# Reading a minibinder's interface with RusA

The target is the bacterial crossover junction endodeoxyribonuclease RusA.

Target sequence: MIEIVLSQVPVPKSNRYVRRKGGKVFKPPRVKNWEVRALWEISQQYSGKPLEGKLSMDVVLVLPNNRKRDIDNMLKSLWDILERAGVIKNDHQIYEIRTIKKVIKGEQKTIVRIKEFTEDH

Starting binder: QNRIEDGILMIELPLINESGREVYLRVFFEVEDEDDEAERRRFRELLRRIRNDPALLRSRGLNLSDEEFAAIEARGLRDFDRLLEEYRRRRRRQ

Here is the predicted structure of the unmutated complex.
């Protein structure tokens, strides 16, 4: 089992790009800052090869306020960043996912626990 | 494996730790400037921060001599130069 703690929650996939004048799609600096920080934080906590095989993942999302944020969009961003950081090869490896949202005013973090997925007897 | 994604360069440096296991130093670098020499200096500084972080190195079972780190730095800079050149080339095609 590995555990990774990120100081921020993922930016939802639907919010990663905005349209600018001339129809061009642009990634806001806030989104880039989250990605770079998350990549760096993961690199400080995981140094192995990308995990292989079928995986089970537990995620705790600690949100700083009650703004509506969909778990599925945050998970897609989290899986993307874990793949980019070299923790997993591809999100197709994830056979089991459990996710909890918590709201704690002024606090933000993501706790990820990953282990081998084992099917029942 | 070294790669470029969304303007971020990933340089991956495989090492063998004191336990004989393969571990990776992964550096993620956002290109911010058109001045390649300035970006190269900034990347070198990131590598030196890793060297100067004994808690990080110990957590990975790494005890790097000055000579070993110099070799890792040289490899990292070569890989950085190749990735930065590729990054610039891709932007010219856009």
């Amino acid at each position: 089992m590995i555990e990774i703690v990120l100081s921020q929650v993922p930016v939802p996939k639907s919010n990663r790009y905005v349209r600018r004048k001339g129809g061009k799609v642009f990634k806001p600096p806030r989104v880039k800052n989250w990605e770079v920080r998350a990549l760096w934080e993961i690199s400080q906590q995981y140094s192995g090869k990308p995990l292989e095989g079928k995986l089970s993942m537990d995620v705790v999302l600690v949100l700083p306020n009650n703004r509506k944020r969909d778990i599925d969009n945050m998970l897609k961003s989290l899986w993307d960043i874990l793949e980019r950081a070299g923790v997993i090869k591809n999100d197709h490896q994830i056979y089991e996912i459990r996710t909890i949202k918590k709201v704690i005013k002024g606090e933000q973090k993501t706790i990820v626990r990953i282990k081998e997925f084992t099917e029942d007897h | 494996q070294n790669r470029i994604e969304d303007g971020i360069l990933m340089i991956e440096l495989p090492l063998i730790n004191e336990s004989g296991r393969e571990v990776y130093l992964r550096v993620f670098f956002e290109v911010e400037d058109e001045d390649d020499e300035a970006e190269r200096r900034r990347f070198r500084e990131l590598l030196r921060r890793i060297r100067n972080d004994p808690a990080l190195l110990r957590s990975r079972g790494l005890n790097l001599s000055d000579e070993e780190f110099a070799a890792i730095e040289a490899r990292g800079l070569r890989d950085f130069d190749r990735l930065l050149e590729e990054y610039r080339r891709r932007r010219r095609r856009q």

All structures here are modelled, and all effects on binding are computed from them rather than measured.

## Around target Lys49, Gln44 and Arg84

Q: What does Glu22Lys, on the binder's third strand, do?

A: Computed binding goes down sharply. Glu22 forms a salt bridge with target Lys49, whereas the variant has no reliable placement. Reversing the charge probably turns attraction into repulsion. The starting design remains the parent, on which variants are built until one improves on it.

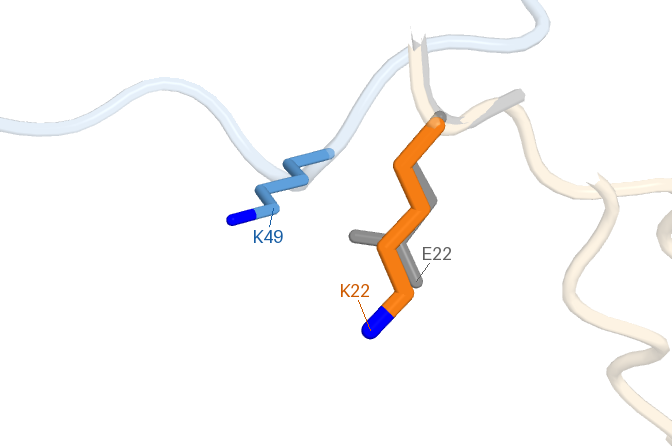
Glu22Lys overlaid on the parent's pose near Lys49, with the old side chain gray, the new orange and target residues blue. Only one of the repeated predictions is pictured each time, with dashes for its possible hydrogen bonds; a bond that most other predictions lack is treated as absent in the text.

Q: How does Tyr24Ser fare on the same strand?

A: Predicted binding is much weaker, and the pose becomes uncertain. Tyr24 pairs backbone to backbone with target Ser47 and lies against Ser47, Gly48 and Lys49. Serine could make that backbone bond too, so the missing ring is the likely cause.

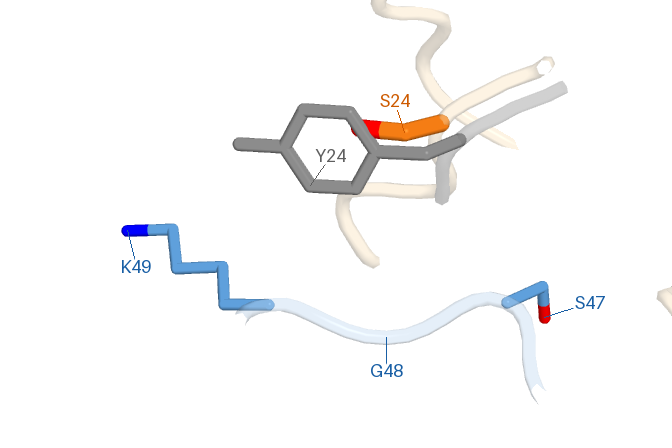
Tyr24Ser overlaid on the parent's pose, with target Ser47, Gly48 and Lys49.

Q: What about Leu56Val, in the binder's second helix?

A: Computed binding is essentially unchanged, and the parent stays. Either side chain rests against target Gln44. Binder Ile8 gains contact with target Lys32, without evident benefit.

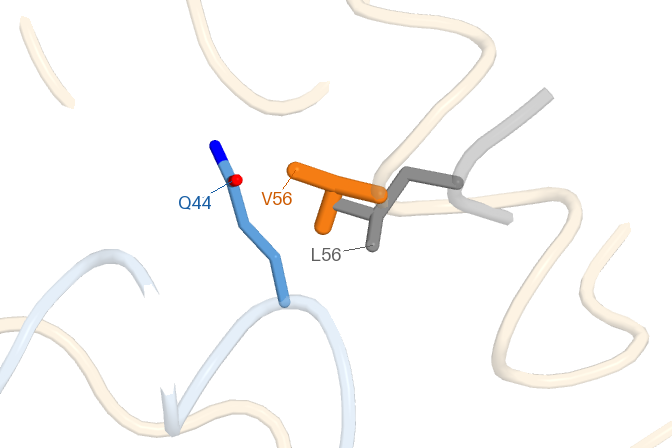
Leu56Val beside target Gln44.

Q: What follows from Glu5Ile, on the first strand?

A: The calculation strongly disfavors it. Glu5 lies against target Arg84 and forms a salt bridge with it. Isoleucine cannot pair with that charge, which may explain why no dependable pose emerges.

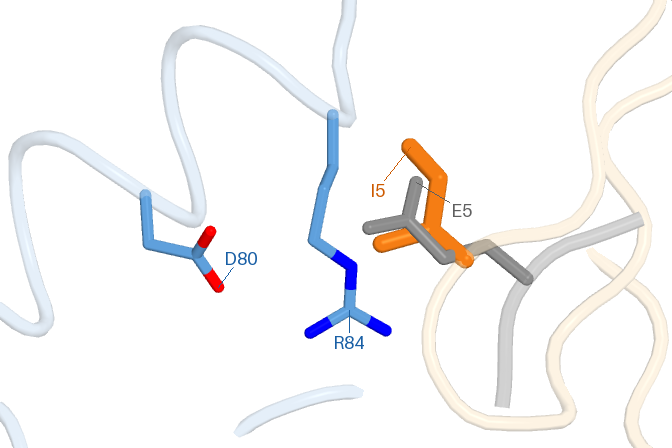
Glu5Ile with target Asp80 and Arg84.

## Around target Leu39 and Trp40

Q: What if Ile8Ser, on the second strand, accompanies Arg26Val, on the third?

A: Predicted binding is weaker, with no clear placement. In the parent, Ile8 covers target Val36 and Leu39, while Arg26 hydrogen-bonds to the backbone of target Gly48. Serine offers little nonpolar surface and valine's side chain cannot hydrogen-bond, so either could be responsible.

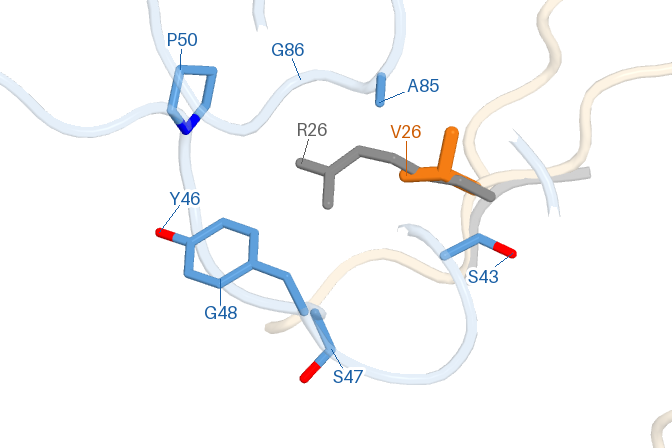
Arg26Val overlaid on the parent's pose, near target Ser43, Gly48 and Gly86.

Q: How does the third strand respond to Phe28Pro?

A: Computed binding goes up greatly, and this variant becomes the parent. Phe28 touches target Leu39, Ser43 and Ala85. Pro28 instead sits against Leu39 and Trp40, and its backbone accepts a hydrogen bond from Trp40. Binder Asp6 also gains packing against target Lys27, and binder Met10 against Leu39. Proline often disrupts strands, but here its compact ring may let the surfaces fit more closely.

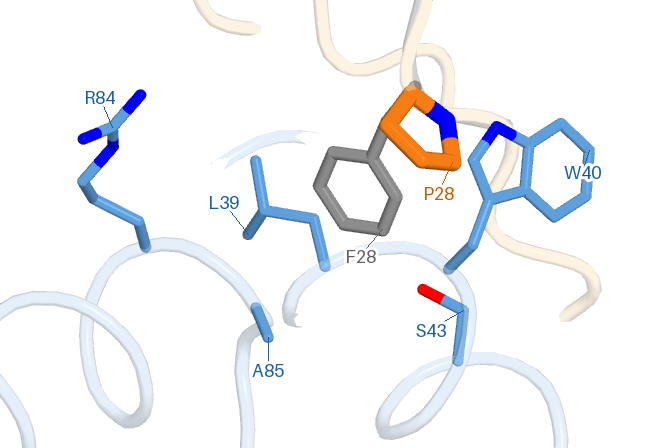
Phe28Pro among target Leu39, Trp40, Ser43 and Ala85.

Q: What comes of Leu46Ile and Asp79Gly, in the binder's first and third helices?

A: The pair is favored by the calculation and carried forward. Binder residue 46 touches target Trp40 before and after, while residue 79 has no persistent target contact. The backbone of binder Arg26 gains a hydrogen bond to target Ser43. Meanwhile, binder Pro28 loses its bond to Trp40, and binder Ile8 and Leu56 lose packing against target Leu39 and Gln44, respectively. These mixed changes neither explain the gain nor single out a substitution.

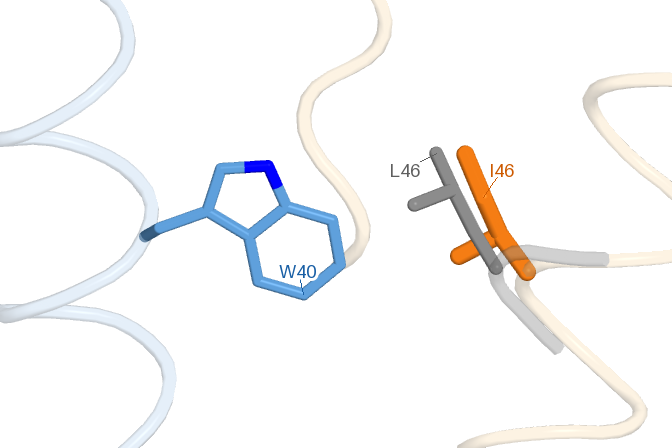
Leu46Ile beside target Trp40.

Q: What happens with Val27Glu and Leu56Glu together?

A: This variant is expected to be a much weaker binder. Binder Val27 nestles against target Trp40, which Glu27 only grazes, and binder Ile46 loses its Trp40 contact too. Residue 56 hardly reaches target Gln44 either way. New salt bridges from binder Asp6 to target Arg16 and Arg84 do not compensate. Charge beside the tryptophan is a plausible cause, though the substitutions are not separated.

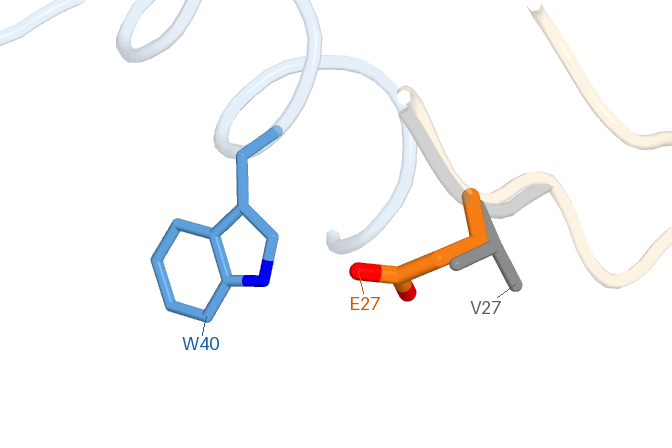
Val27Glu beside target Trp40.

## The target backbone from Ser43 to Gly48

Q: What is the effect of Val23Ser, on the third strand, with Arg60Met, in the second helix?

A: Computed binding goes down steeply, leaving no trustworthy pose. Val23 only brushes target Ser47, whereas Arg60 lies against it and hydrogen-bonds to the backbone of target Ser43. Methionine cannot donate that bond, although Val23Ser may also contribute.

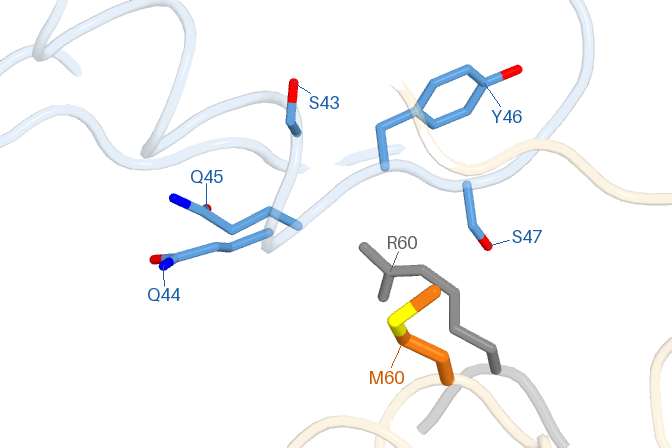
Arg60Met overlaid on the parent's pose, near target Ser43 and Ser47.

Q: Where does Arg26Tyr leave the design?

A: Predicted binding is far weaker, and placement is uncertain. Arg26 bonds through its backbone to target Ser43 and through its side chain to the Gly48 backbone, while touching Gly86. A rigid ring probably cannot reproduce this arrangement.

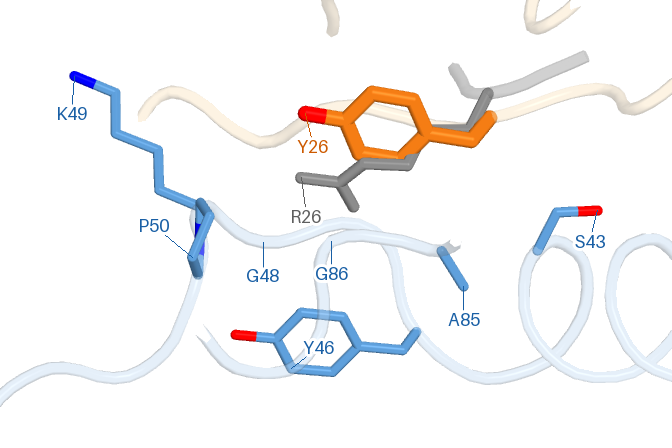
Arg26Tyr near target Ser43, Gly48 and Gly86.

Q: And Ile8Val combined with Arg26Ala?

A: The calculation heavily disfavors the pair and finds no convincing pose. Ile8 contacts target Lys32 and Val36 in this parent. Valine shortens that reach, while alanine removes the group that bonds to target Gly48. Either loss could matter.

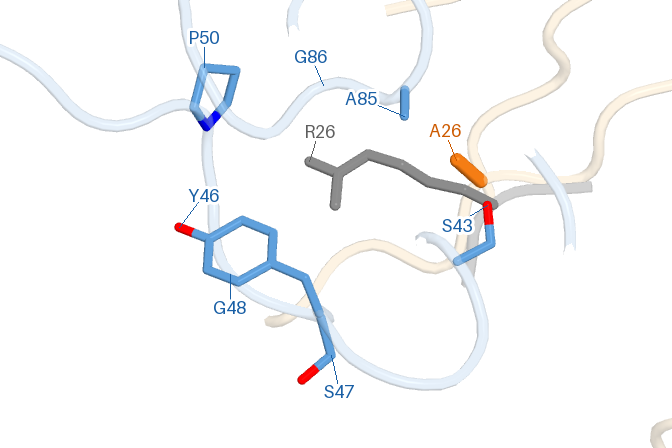
Arg26Ala overlaid on the parent's pose, near target Ser43, Gly48 and Gly86.

Q: How does Arg26Ile compare with the parent?

A: It is expected to bind much more weakly, with no settled pose. Isoleucine supplies nonpolar bulk, which apparently cannot replace arginine's reach and hydrogen bond to target Gly48.

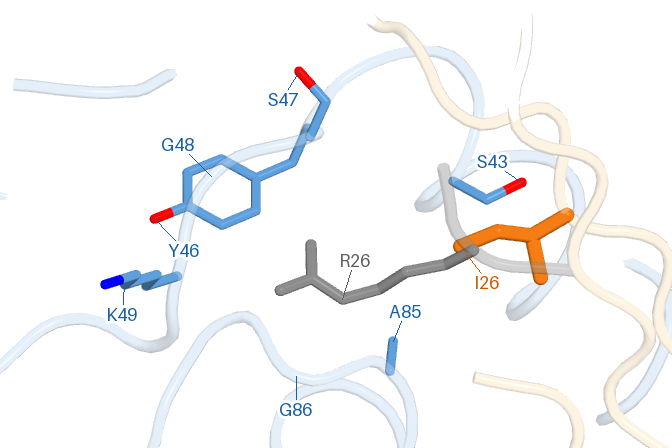
Arg26Ile near target Ser43, Gly48 and Gly86.

Q: What does Arg60Val do on its own?

A: Computed binding drops a long way, and the pose is unresolved. Valine cannot make arginine's side-chain bond to the target Ser43 backbone and may fall short of Ser47. This variant shows that position 60 matters independently of position 23.

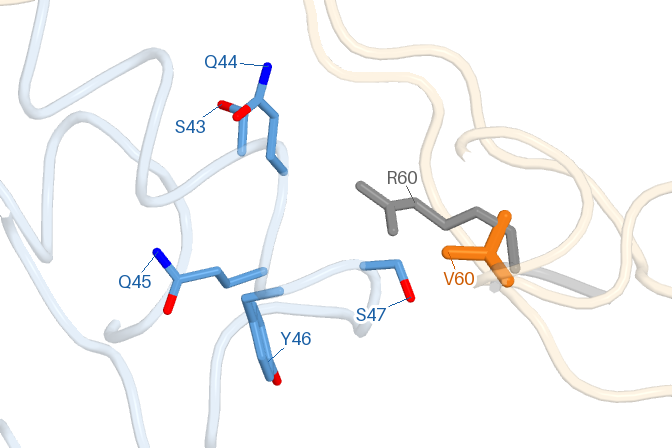
Arg60Val overlaid on the parent's pose, near target Ser43 and Ser47.

Q: What about Arg26Lys?

A: Predicted binding is much weaker. Lys26 hydrogen-bonds to the backbones of target Gly48, Ala85 and Gly86, and binder Arg3 gains a bond to the backbone of target Glu83. However, the Ser43 bond and Gly86 packing disappear. The contacts do not readily explain so large a loss, but arginine's flat guanidinium group may fit in a way that charge alone cannot.

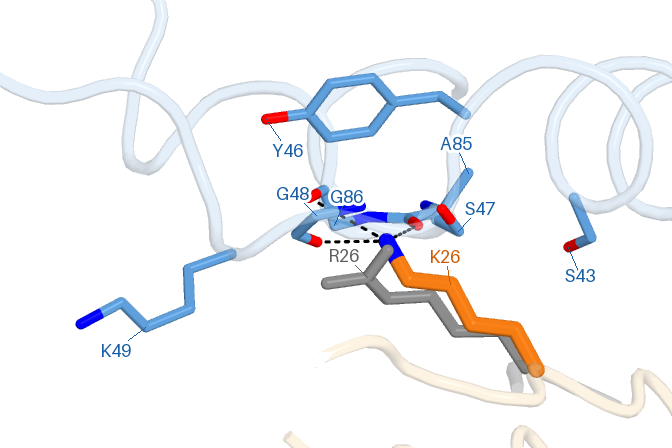
Arg26Lys near target Ser43, Gly48, Ala85 and Gly86.

Q: How does Arg26Val fare alone?

A: It is strongly disfavored by the calculation and cannot be placed reliably. Even with binder Ile8 intact, a short branched side chain seems unable to replace arginine's contacts with target Gly48 and Gly86.

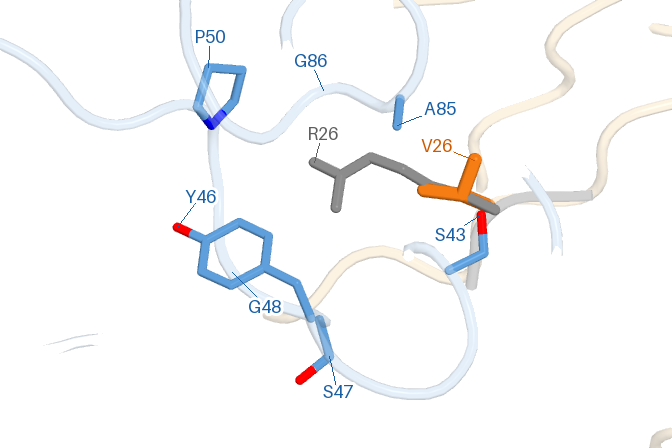
Arg26Val overlaid on the parent's pose, near target Ser43, Gly48 and Gly86.

## Along the target helix from Lys32 to Gln44

Q: What does Glu30Leu do on the third strand?

A: Predicted binding is stronger, making this the new parent. Both residues contact target Lys32 and Val36, but leucine probably better suits the valine and the lysine's hydrocarbon stem. Binder Ile8 trades target Lys32 for Glu35 and Leu39, and binder Ile50 reaches target Trp40. The backbone of binder Asp6 loses a bond to Lys32.

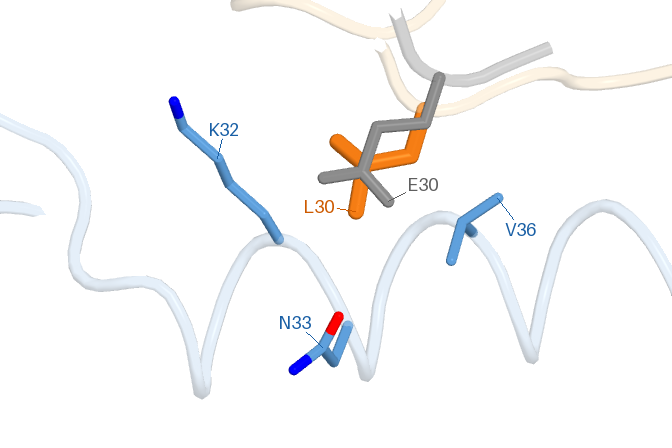
Glu30Leu with target Lys32, Asn33 and Val36.

Q: And Leu57His, in the second helix?

A: Computed binding holds about level, so the parent is kept. Neither residue consistently touches the target, which fits the neutral result.

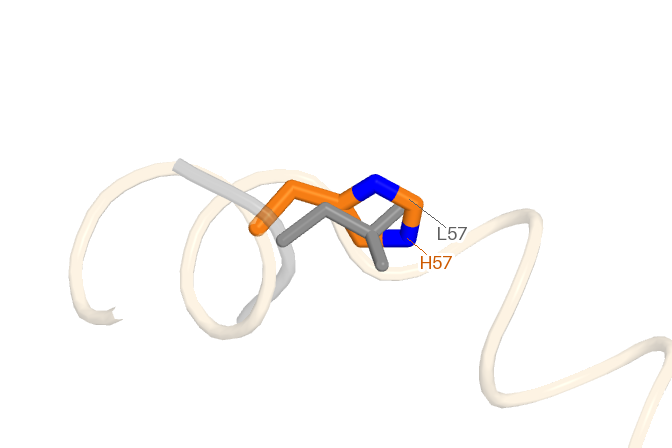
Leu57His, with no target residue close enough to draw.

Q: What results from Glu5Leu with Pro28Arg?

A: Computed binding goes down sharply, and the binder shifts. Leu5 lacks the salt bridge to target Arg84 and merely skims the loop from Ser47 to Pro50. Arg28 gives up target Leu39 and Trp40 for hydrogen bonds to Ser43 and the backbones of Tyr46, Gly48, Ala85 and Gly86. Binder Asp6 also loses its salt bridge to target Lys27. The new bonds apparently cannot repay these losses, though neither substitution is isolated.

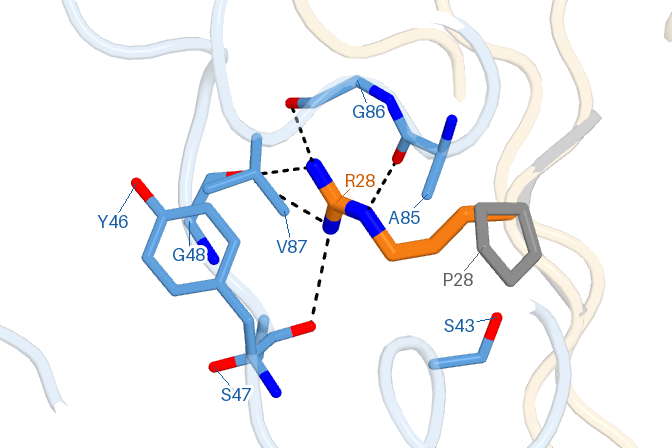
Pro28Arg, with the parent overlaid on the new pose, near target Ser43, Tyr46 and Ala85.

Q: How do Met10Tyr, on the second strand, and Arg60His act together?

A: The variant is expected to be a far weaker binder. Tyr10 keeps contact with target Leu39 and adds a hydrogen bond to Arg84, which binder Arg3 and Asp6 also engage. His60 exchanges the bond to the target Ser43 backbone for bonds to Ser47 and the Gln44 backbone, while binder Arg26 loses target Gly86. Losing Arg60 may be decisive, as Arg60Val suggests, but the contacts do not settle it.

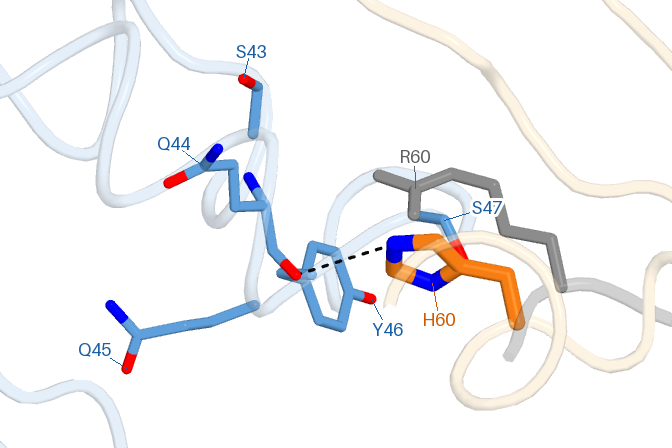
Arg60His near target Ser43, Gln44 and Ser47.

## The whole interface

The best design carries Phe28Pro, Glu30Leu, Leu46Ile and Asp79Gly. Its interface is modelled with confidence, and its predicted binding is much stronger than the starting binder's.

Final sequence: QNRIEDGILMIELPLINESGREVYLRVPFLVEDEDDEAERRRFREILRRIRNDPALLRSRGLNLSDEEFAAIEARGLRGFDRLLEEYRRRRRRQ

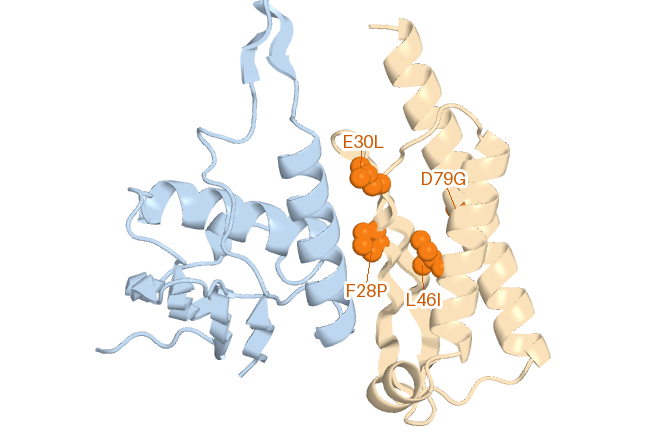
The final complex, with the target pale blue, the binder pale orange and side chains that differ from the start as orange spheres.

The predictions favor nonpolar side chains along the target helix: binder Ile8 and Leu30 at Val36, Met10 and a compact Pro28 at Leu39, and Pro28, Ile46 and Ile50 around Trp40. Beside this patch, they favor the ring of binder Tyr24 over the target's Ser47 loop, and arginines at binder positions 26 and 60 bonding to the target backbone. Acidic binder Glu5 and Asp6 complement target Arg84 and Lys27.

The same predictions argue against replacing either arginine, even with lysine at 26, trimming Tyr24 to serine, or making position 5 nonpolar. They also disfavor positive charge at binder position 22, although Glu22 is not among the final contacts. Charges at binder positions 27 and 28 look risky too, but that evidence comes only from paired substitutions.